User: The surface in question is made of the target's tail, rich in proline and ending in two glycines, together with neighbouring loops and a strand that offer greasy patches, an arginine and an aspartate. The target is the sulfur carrier subunit of molybdopterin synthase from an Alphaproteobacteria bacterium, and the binder is a nanobody. Here are the two chains.

Target: MSGSITLTVNLFGAFRGHENGKPLTLSLPHGATLVQARSALKAALNDHPLIDDSALADETQILPEDAVFERDTQLAILPPVCGG

Starting nanobody: QVQLVESGGGLVQAGGSLRLSCAVSGRTDGLSTVGWFRQAPGKEREFVATIHWARGVTLYADSVKGRFTISRDTAKNMVFLQMNSLKIEDTALYYCAVEIIYVRGGTFKIIDEFYWGQGTQVTVSS

The predicted pose of the binder on its target:
């Protein structure tokens, strides 16, 4: 496998309970998909029940379902919210 | 703006129970997590328990697991903390807090705001 990338995931809402809200780092293969990233994040957060209902965002947008990661990226995970 | 009003504090003997209440009012768009925090004199504020408003997922500090239960009534906009088997070290000012999360329009920005009540005193005597 050629190379890996680091995703740094900032935790919001219910996810802040993990390690006092410290950002998570995930090591994934270059070219990892959003599905792969969510799966790795779910494993890192002990199958937190809100992961599948939560949005992943980068610095500019909530990521589309077909997003692919080609380089080290800063992300946020946003739990579902009221009124939304 | 969100307003929080705590109640239910008081003096109780060790081993006893208290139930704290928090009324949440005002604008609740973006309401994510509601919780209880506490601060004893001379100590840092510490996390006690949280509940995710929409889904009811809970989290507890290790020091209170098995003794405290957080719950909510979404119809009445109320959050509760049932405190059983109280210990002297549970003595503190207990705060209700909410987290509001939203995305600011125009340019993409995630906004994460916390609102706090004034607190209710819990005193556990031997």
């Amino acid at each position: 496998m050629s190379g890996s990338i680091t995703l740094t995931v900032n935790l919001f809402g219910a996810f802040r309970g993990h390690e006092n809200g410290k950002p998570l780092t995930l090591s994934l293969p270059h070219g990892a998909t959003l599905v792969q990233a969510r799966s790795a994040l779910k494993a890192a957060l002990n199958d937190h029940p809100l992961i599948d209902d939560s949005a992943l965002a980068d610095e500019t947008q909530i990521l589309p379902e077909d997003a692919v990661f080609e380089r080290d990226t800063q992300l946020a995970i946003l739990p579902p919210v009221c009124g939304g | 703006q969100v307003q929080l009003v705590e109640s239910g504090g008081g003096l109780v003997q060790a081993g006893g129970s208290l139930r704290l209440s928090c009324a949440v009012s005002g604008r609740t768009d973006g309401l994510s997590t509601v919780g209880w925090f506490r601060q004893a004199p001379g100590k840092e504020r510490e996390f006690v328990a949280t509940i995710h408003w929409a889904r009811g997922v809970t989290l507890y500090a290790d020091s209170v697991k098995g003794r405290f239960t957080i719950s909510r009534d979404t119809a009445k906009n109320m959050v509760f903390l049932q405190m059983n088997s109280l210990k002297i070290e549970d003595t503190a000012l207990y705060y209700c807090a909410v987290e509001i999360i939203y995305v600011r329009g125009g340019t993409f920005k995630i906004i994460d705001e916390f609102y706090w009540g004034q607190g209710t005193q819990v005193t556990v005597s031997s």

How does the nanobody cover that surface, and how far can the answers be trusted?

Advisor: Its three variable loops, CDR1, CDR2 and CDR3, do nearly all the work. The first two lie mostly against the tail and the loops beside it, while the long third reaches across the rest. Residues are counted straight along each chain, not by an antibody scheme. The structures, and whether each change helps or hurts binding, are computer predictions that no experiment has confirmed.

User: Take D29A+T33D first. Both positions are in CDR1. What happens?

Advisor: Predicted binding is improved, and both replacements carry forward into the current lead. Residue 29 only grazes the target's tail near Cys82 and Gly83, before and after. At 33, the threonine side chain hydrogen-bonds to the backbone of the target's Ala14; aspartate keeps that bond and also rests against Gly13 and Ala14. The fuller contact at 33 may help, but the two changes are not separated.

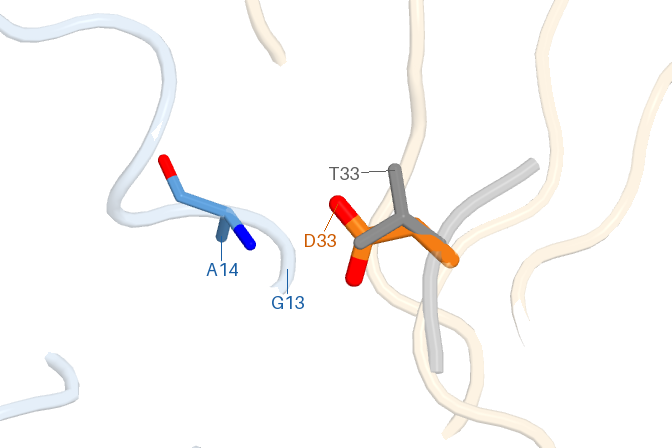
Close-up of T33D beside the target's Gly13 and Ala14, with the old side chain in gray, the new one in orange and target residues in blue. Throughout, dashed lines are the polar contacts of just the one model drawn; the text follows the consensus of the predictions, so the two can differ.

User: Next is L31I+A54P, one replacement in CDR1 and one in CDR2. Does the pair help?

Advisor: Yes, this variant ranks better, so both replacements join the current lead. The backbone of residue 31 hydrogen-bonds to the backbone of the target's Cys82 with either side chain, though isoleucine gives up leucine's packing there. Ala54 has no lasting contact, whereas Pro54 lies against the target's Val81, and the binder's Arg55 newly touches Pro80. The added contact with the tail is a plausible reason, with credit shared by the pair.

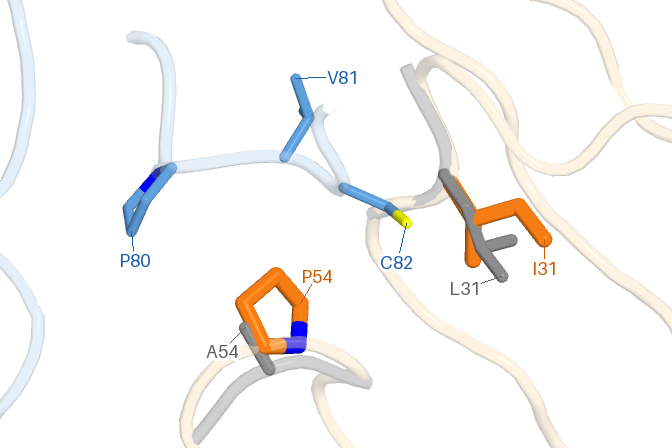
Close-up of L31I and A54P near the target's Pro80, Val81 and Cys82.

User: What about G30P+D112S? That puts a proline in CDR1 and a serine late in CDR3.

Advisor: Computed binding goes down sharply, and the current lead stays as it was. Gly30 shares a backbone-to-backbone hydrogen bond with the target's Cys82. Proline has no backbone N–H to offer, and in the model the bonds at both 30 and 31 disappear. Asp112 touches the target's Phe12 and forms a salt bridge with Arg16; serine keeps the Phe12 contact but offers Arg16 only an uncharged hydrogen bond. Either loss could matter, and this variant cannot apportion the damage.

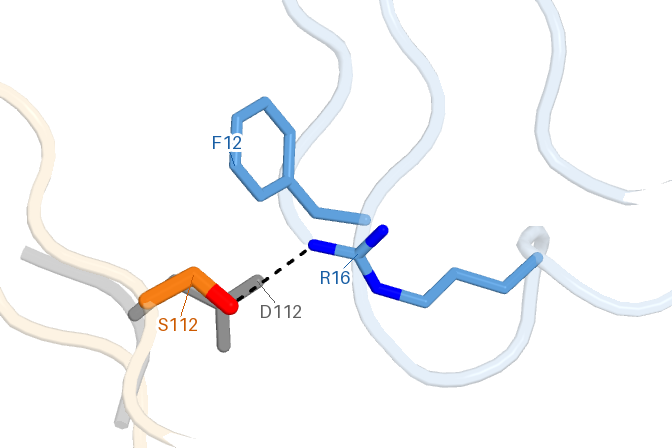
Close-up of D112S near the target's Phe12 and Arg16.

User: Now F108L alone, in the middle of CDR3. Is a smaller greasy side chain enough?

Advisor: It is a poorer predicted binder than the current lead, so Phe108 stays. The phenylalanine spreads over the target's Ala57, Glu59, Thr60, Gln61 and Ile62. Leucine reaches only Glu59, Thr60 and Gln61. Its smaller, non-aromatic side chain probably fills this site less completely.

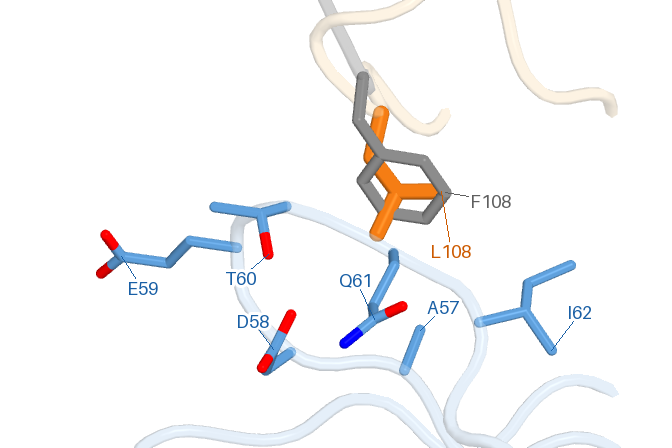
Close-up of F108L near the target's Ala57, Asp58, Glu59, Thr60, Gln61 and Ile62.

User: Consider S32D, back in CDR1, right beside the aspartate already at 33.

Advisor: Predicted binding is greatly reduced, and the replacement is dropped. Ser32 makes only light contact with the target. Asp32 gains a side-chain hydrogen bond to the backbone of Ala14 and packs against Pro79, yet the neighbouring backbone bonds from Gly30 and Ile31 to Cys82 vanish, as does the contact between the binder's Trp53 and Cys82. The new bond seems not to repay what the loop loses against the tail.

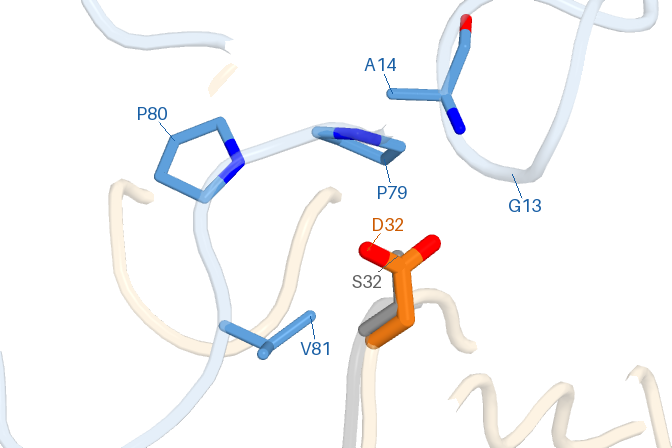
Close-up of S32D near the target's Gly13, Ala14, Pro79, Pro80 and Val81.

User: T28L+I110M pairs the start of CDR1 with a position deep in CDR3. How does it rank?

Advisor: Far worse than the current lead, which is kept. Residue 28 is at the fringe of the tail in both versions. Ile110 sits between the target's Phe12 and Leu78, while Met110 holds only Leu78, and the binder's Phe108 loses its touch on Glu59. Methionine's longer, more flexible side chain may suit this greasy spot less well, but the contacts lost look modest for so large a drop, and T28L may contribute.

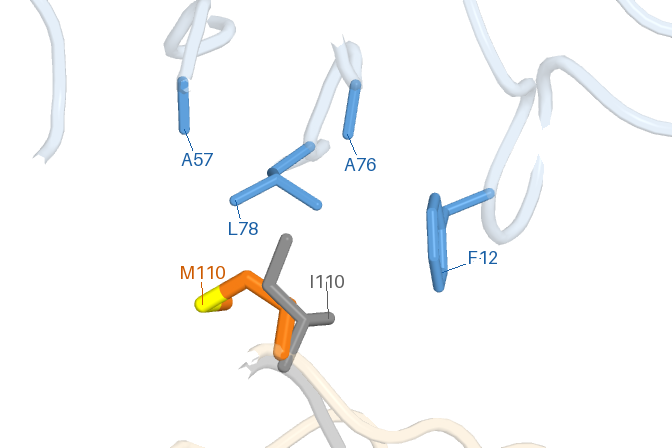
Close-up of I110M near the target's Phe12, Ala57, Ala76 and Leu78.

User: Then D112Y by itself. Can an aromatic ring stand in for the acid?

Advisor: Not according to the model: computed binding goes down by a large margin, and Asp112 remains. Tyrosine still lies against the target's Phe12 and Arg16, but the salt bridge to Arg16 is gone. Because this is a single replacement, the drop belongs to position 112, and the missing negative charge is the likeliest reason.

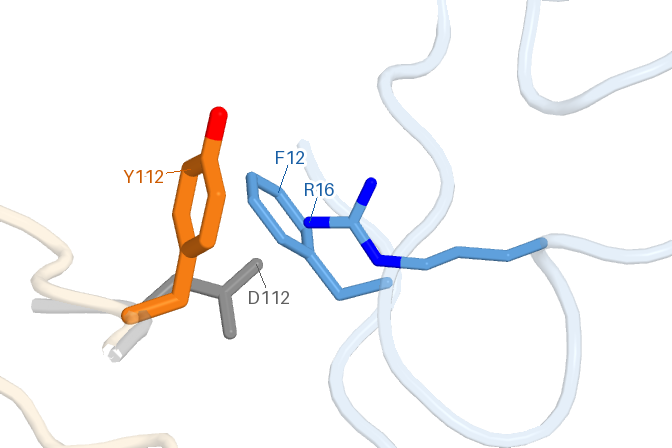
Close-up of D112Y near the target's Phe12 and Arg16.

User: H52F+D112E changes a CDR2 histidine to phenylalanine and lengthens the acid at 112. What then?

Advisor: This variant ranks far worse and is not adopted. In the current lead, His52 packs against the target's Leu50 and Pro80, and its side chain hydrogen-bonds to the backbone of Pro80; phenylalanine cannot make that bond. Glutamate does keep the charge at 112. However, the model places neither new side chain reliably, so the contacts cannot settle the cause.

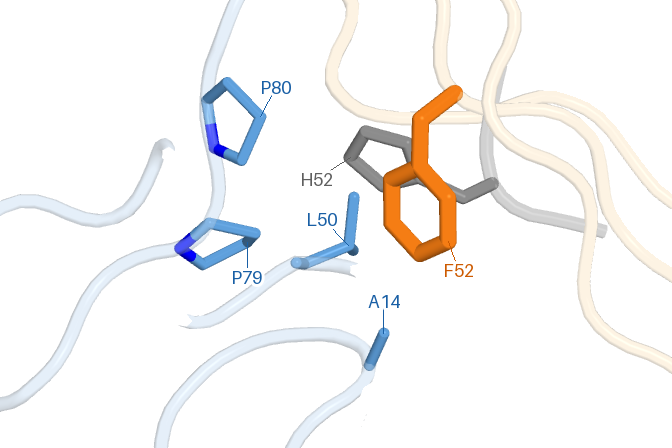
Close-up of H52F near the target's Ala14, Leu50, Pro79 and Pro80.

User: In CDR3 again, F108T+F114L trims two aromatic residues. Does the interface tolerate it?

Advisor: Predicted binding is much reduced, so both phenylalanines stay. Thr108 gains a side-chain hydrogen bond to the backbone of the target's Glu59 and still touches Thr60 and Gln61, but it no longer reaches Ala57 or Ile62. Phe114 has just a light contact with Arg16, which leucine loses. The small, polar threonine probably leaves the greasy part of the site underfilled, although F114L may add to the loss.

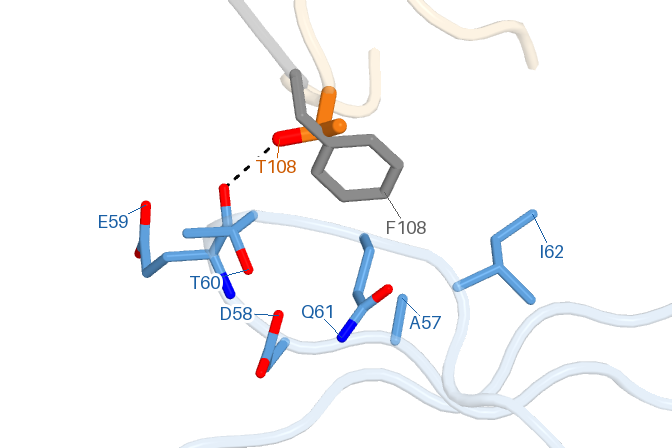
Close-up of F108T near the target's Ala57, Asp58, Glu59, Thr60, Gln61 and Ile62.

User: And F108Y, which keeps the ring and adds a hydroxyl?

Advisor: It too is a poorer predicted binder, and the current lead is unchanged. Tyr108 still covers the target's Ala57, Thr60, Gln61 and Ile62, but its packing against Glu59 is lost. The ring alone is evidently not sufficient in the model; the extra polar group may fit this site less comfortably.

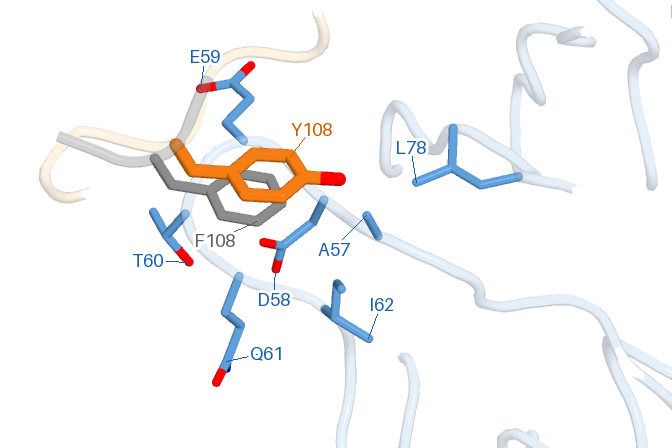
Close-up of F108Y near the target's Ala57, Asp58, Glu59, Thr60, Gln61, Ile62 and Leu78.

User: Look at H52S+E99Y, with a small residue in CDR2 and an aromatic one early in CDR3.

Advisor: Computed binding falls steeply, and neither replacement is kept. Ser52 still touches the target's Leu50 but loses both the packing and the hydrogen bond at Pro80. Glu99 has a salt bridge with Arg16 and a side-chain hydrogen bond to the backbone of Gly13; Tyr99 replaces these with packing on Gly13, Ala14 and Arg16. Losing the charge pairing is a reasonable suspect, but so is the shortened side chain at 52.

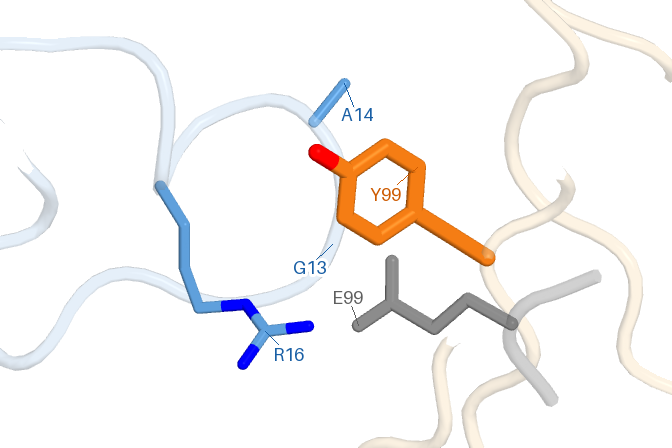
Close-up of E99Y near the target's Gly13, Ala14 and Arg16.

User: T107P places a proline in CDR3 just before Phe108. What does it do?

Advisor: Predicted binding is improved, and Pro107 enters the current lead. The contacts do not explain why. Neither threonine nor proline at 107 has a steady contact with the target. Elsewhere, the binder's framework residue Phe47 now packs against His18, while Glu99 loses its bond to Gly13 but keeps its salt bridge. Proline restricts the backbone, so a steadier loop is possible, though that is only an inference.

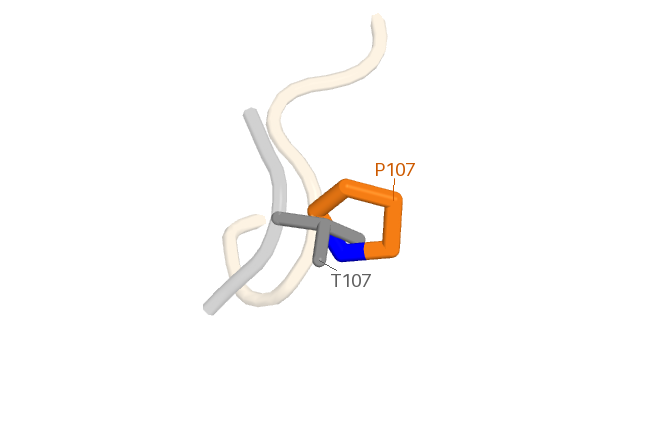
Close-up of T107P, with no target residue close enough to be drawn.

User: With Pro107 in place, try D112Q, close to the acid in size but uncharged.

Advisor: The variant ranks worse, so Asp112 stays. Glutamine merely grazes the target's Phe12 and Arg16, where aspartate packs on the first and forms a salt bridge with the second. The contact between Phe47 and His18 goes as well. A neutral side chain again appears to be a weak partner for Arg16.

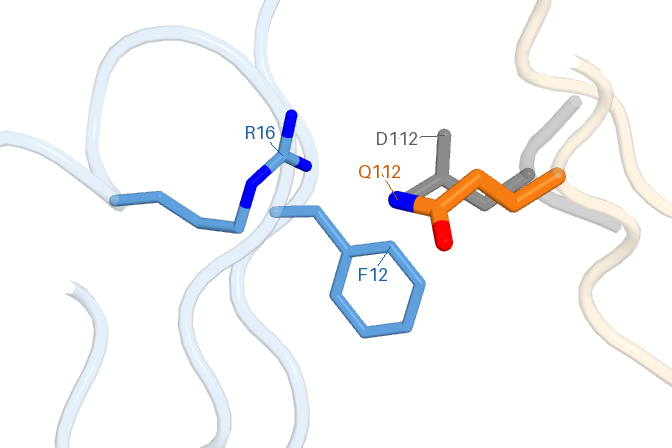
Close-up of D112Q near the target's Phe12 and Arg16.

User: What if I31L+P54A restores the original residues at those two positions?

Advisor: Predicted binding is reduced, and Ile31 and Pro54 are retained. Leu31 keeps the backbone bond to the target's Cys82, but Ala54 lets go of Val81, and Arg55 and Phe47 lose their packing on Pro80 and His18. This agrees with the earlier gain from the opposite exchange. The pair matters in the model, but its members are still not separated.

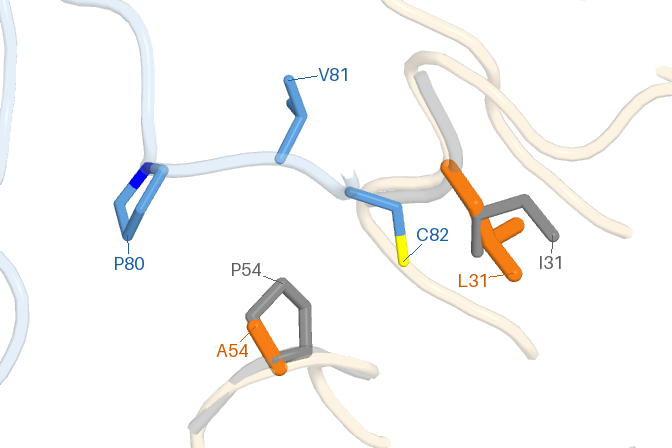
Close-up of I31L and P54A near the target's Pro80, Val81 and Cys82.

User: Next, F114M alone, near the end of CDR3.

Advisor: Predicted binding is essentially unchanged, so the current lead stands. Phe114 touches the target's Arg16 only lightly, and Met114 has no steady contact. Phe47 also leaves His18. With so little contact to lose at 114, a neutral result is unsurprising.

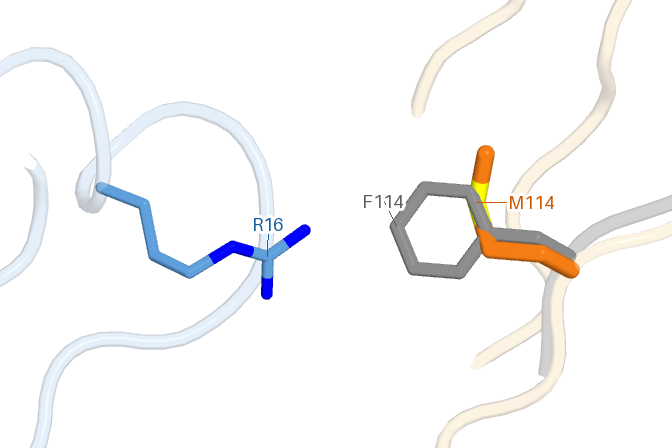
Close-up of F114M near the target's Arg16.

User: D33E+D112E lengthens two acids, one in CDR1 and one in CDR3, without removing either charge. Does length matter?

Advisor: Hardly, in this pairing: the variant ranks about level with the current lead and is not carried forward. Glu33 packs on the target's Gly13 as well as Ala14. Glu112 keeps both the Phe12 contact and the salt bridge to Arg16. Preserved charge probably accounts for the tolerance. It also makes H52F the stronger suspect in the earlier variant that contained D112E, without proving it.

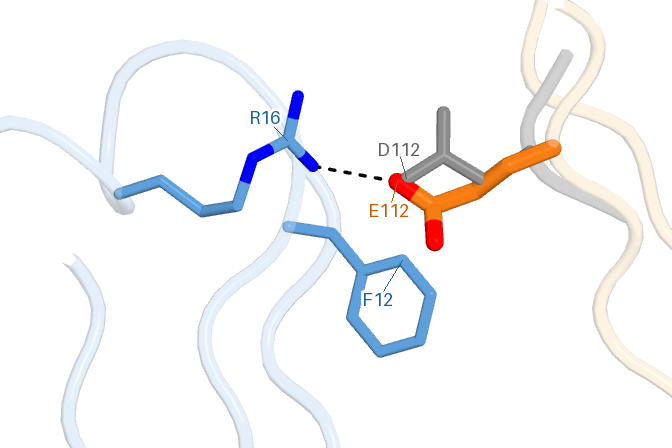
Close-up of D112E near the target's Phe12 and Arg16.

User: Finally, I31T+I101V, in CDR1 and CDR3. Are these modest trims harmless?

Advisor: No, this is a far poorer predicted binder, and both isoleucines stay. With Thr31, the backbone bonds from 30 and 31 to the target's Cys82 are lost, along with Trp53's contact there. Val101 still packs on Phe12 but no longer on Pro79, as expected of a shorter side chain. The weakened hold on the tail may weigh most, though the pair leaves that open.

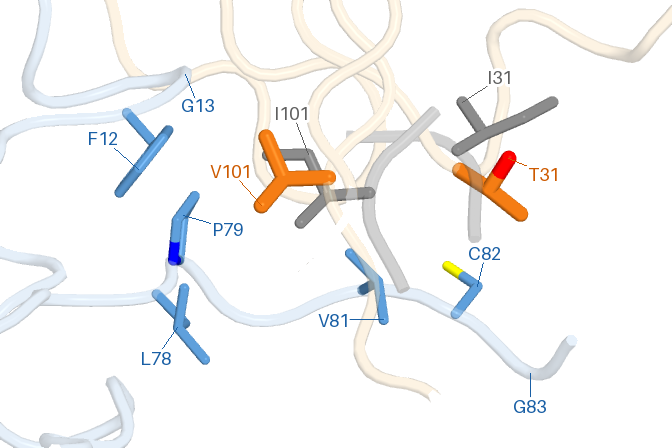
Close-up of I101V and I31T near the target's Phe12, Gly13, Leu78, Pro79, Val81, Cys82 and Gly83.

User: Which design is best overall?

Advisor: The lead that gained T107P. It carries D29A, L31I, T33D, A54P and T107P, and ranks far better than the starting nanobody in the predictions.

Final nanobody: QVQLVESGGGLVQAGGSLRLSCAVSGRTAGISDVGWFRQAPGKEREFVATIHWPRGVTLYADSVKGRFTISRDTAKNMVFLQMNSLKIEDTALYYCAVEIIYVRGGPFKIIDEFYWGQGTQVTVSS

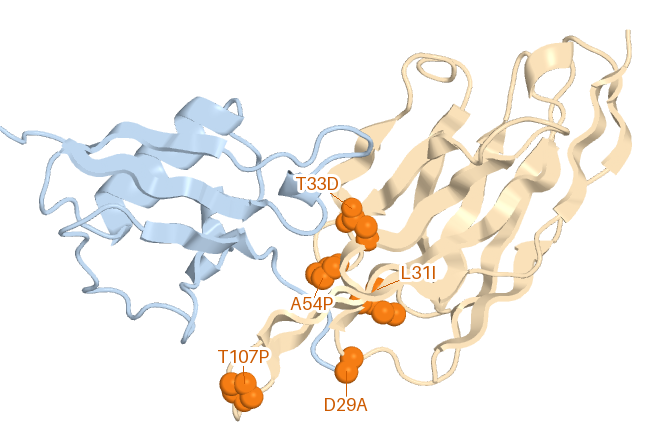
The whole final complex, with the target in pale blue, the binder in pale orange and the side chains that differ from the start as orange spheres.

User: So what does this target want from a binder?

Advisor: The predictions favor a CDR1 that keeps its backbone bonds from 30 and 31 to the target's Cys82. All three variants that lost them rank far worse, though only S32D did so as a single change. Ile31 and Pro54 are favored together, and an acid at 33 looks suitable beside Ala14.

Facing Arg16, position 112 wants a negative charge: tyrosine and glutamine each fail alone, while glutamate is tolerated alongside D33E. Glu99 probably serves the same arginine, but its replacement was tested only together with H52S. Position 108 wants phenylalanine; leucine and tyrosine each rank worse alone, and threonine does so in a pair.

His52, Ile101 and Ile110 are best left alone, with the caution that each was changed only in company. Position 114 accepts methionine, so it is a freer place to explore. Above all, avoid trading the tail's backbone bonds or Arg16's charged partners for new contacts elsewhere: in these predictions, a gained contact often fails to make up for what is lost.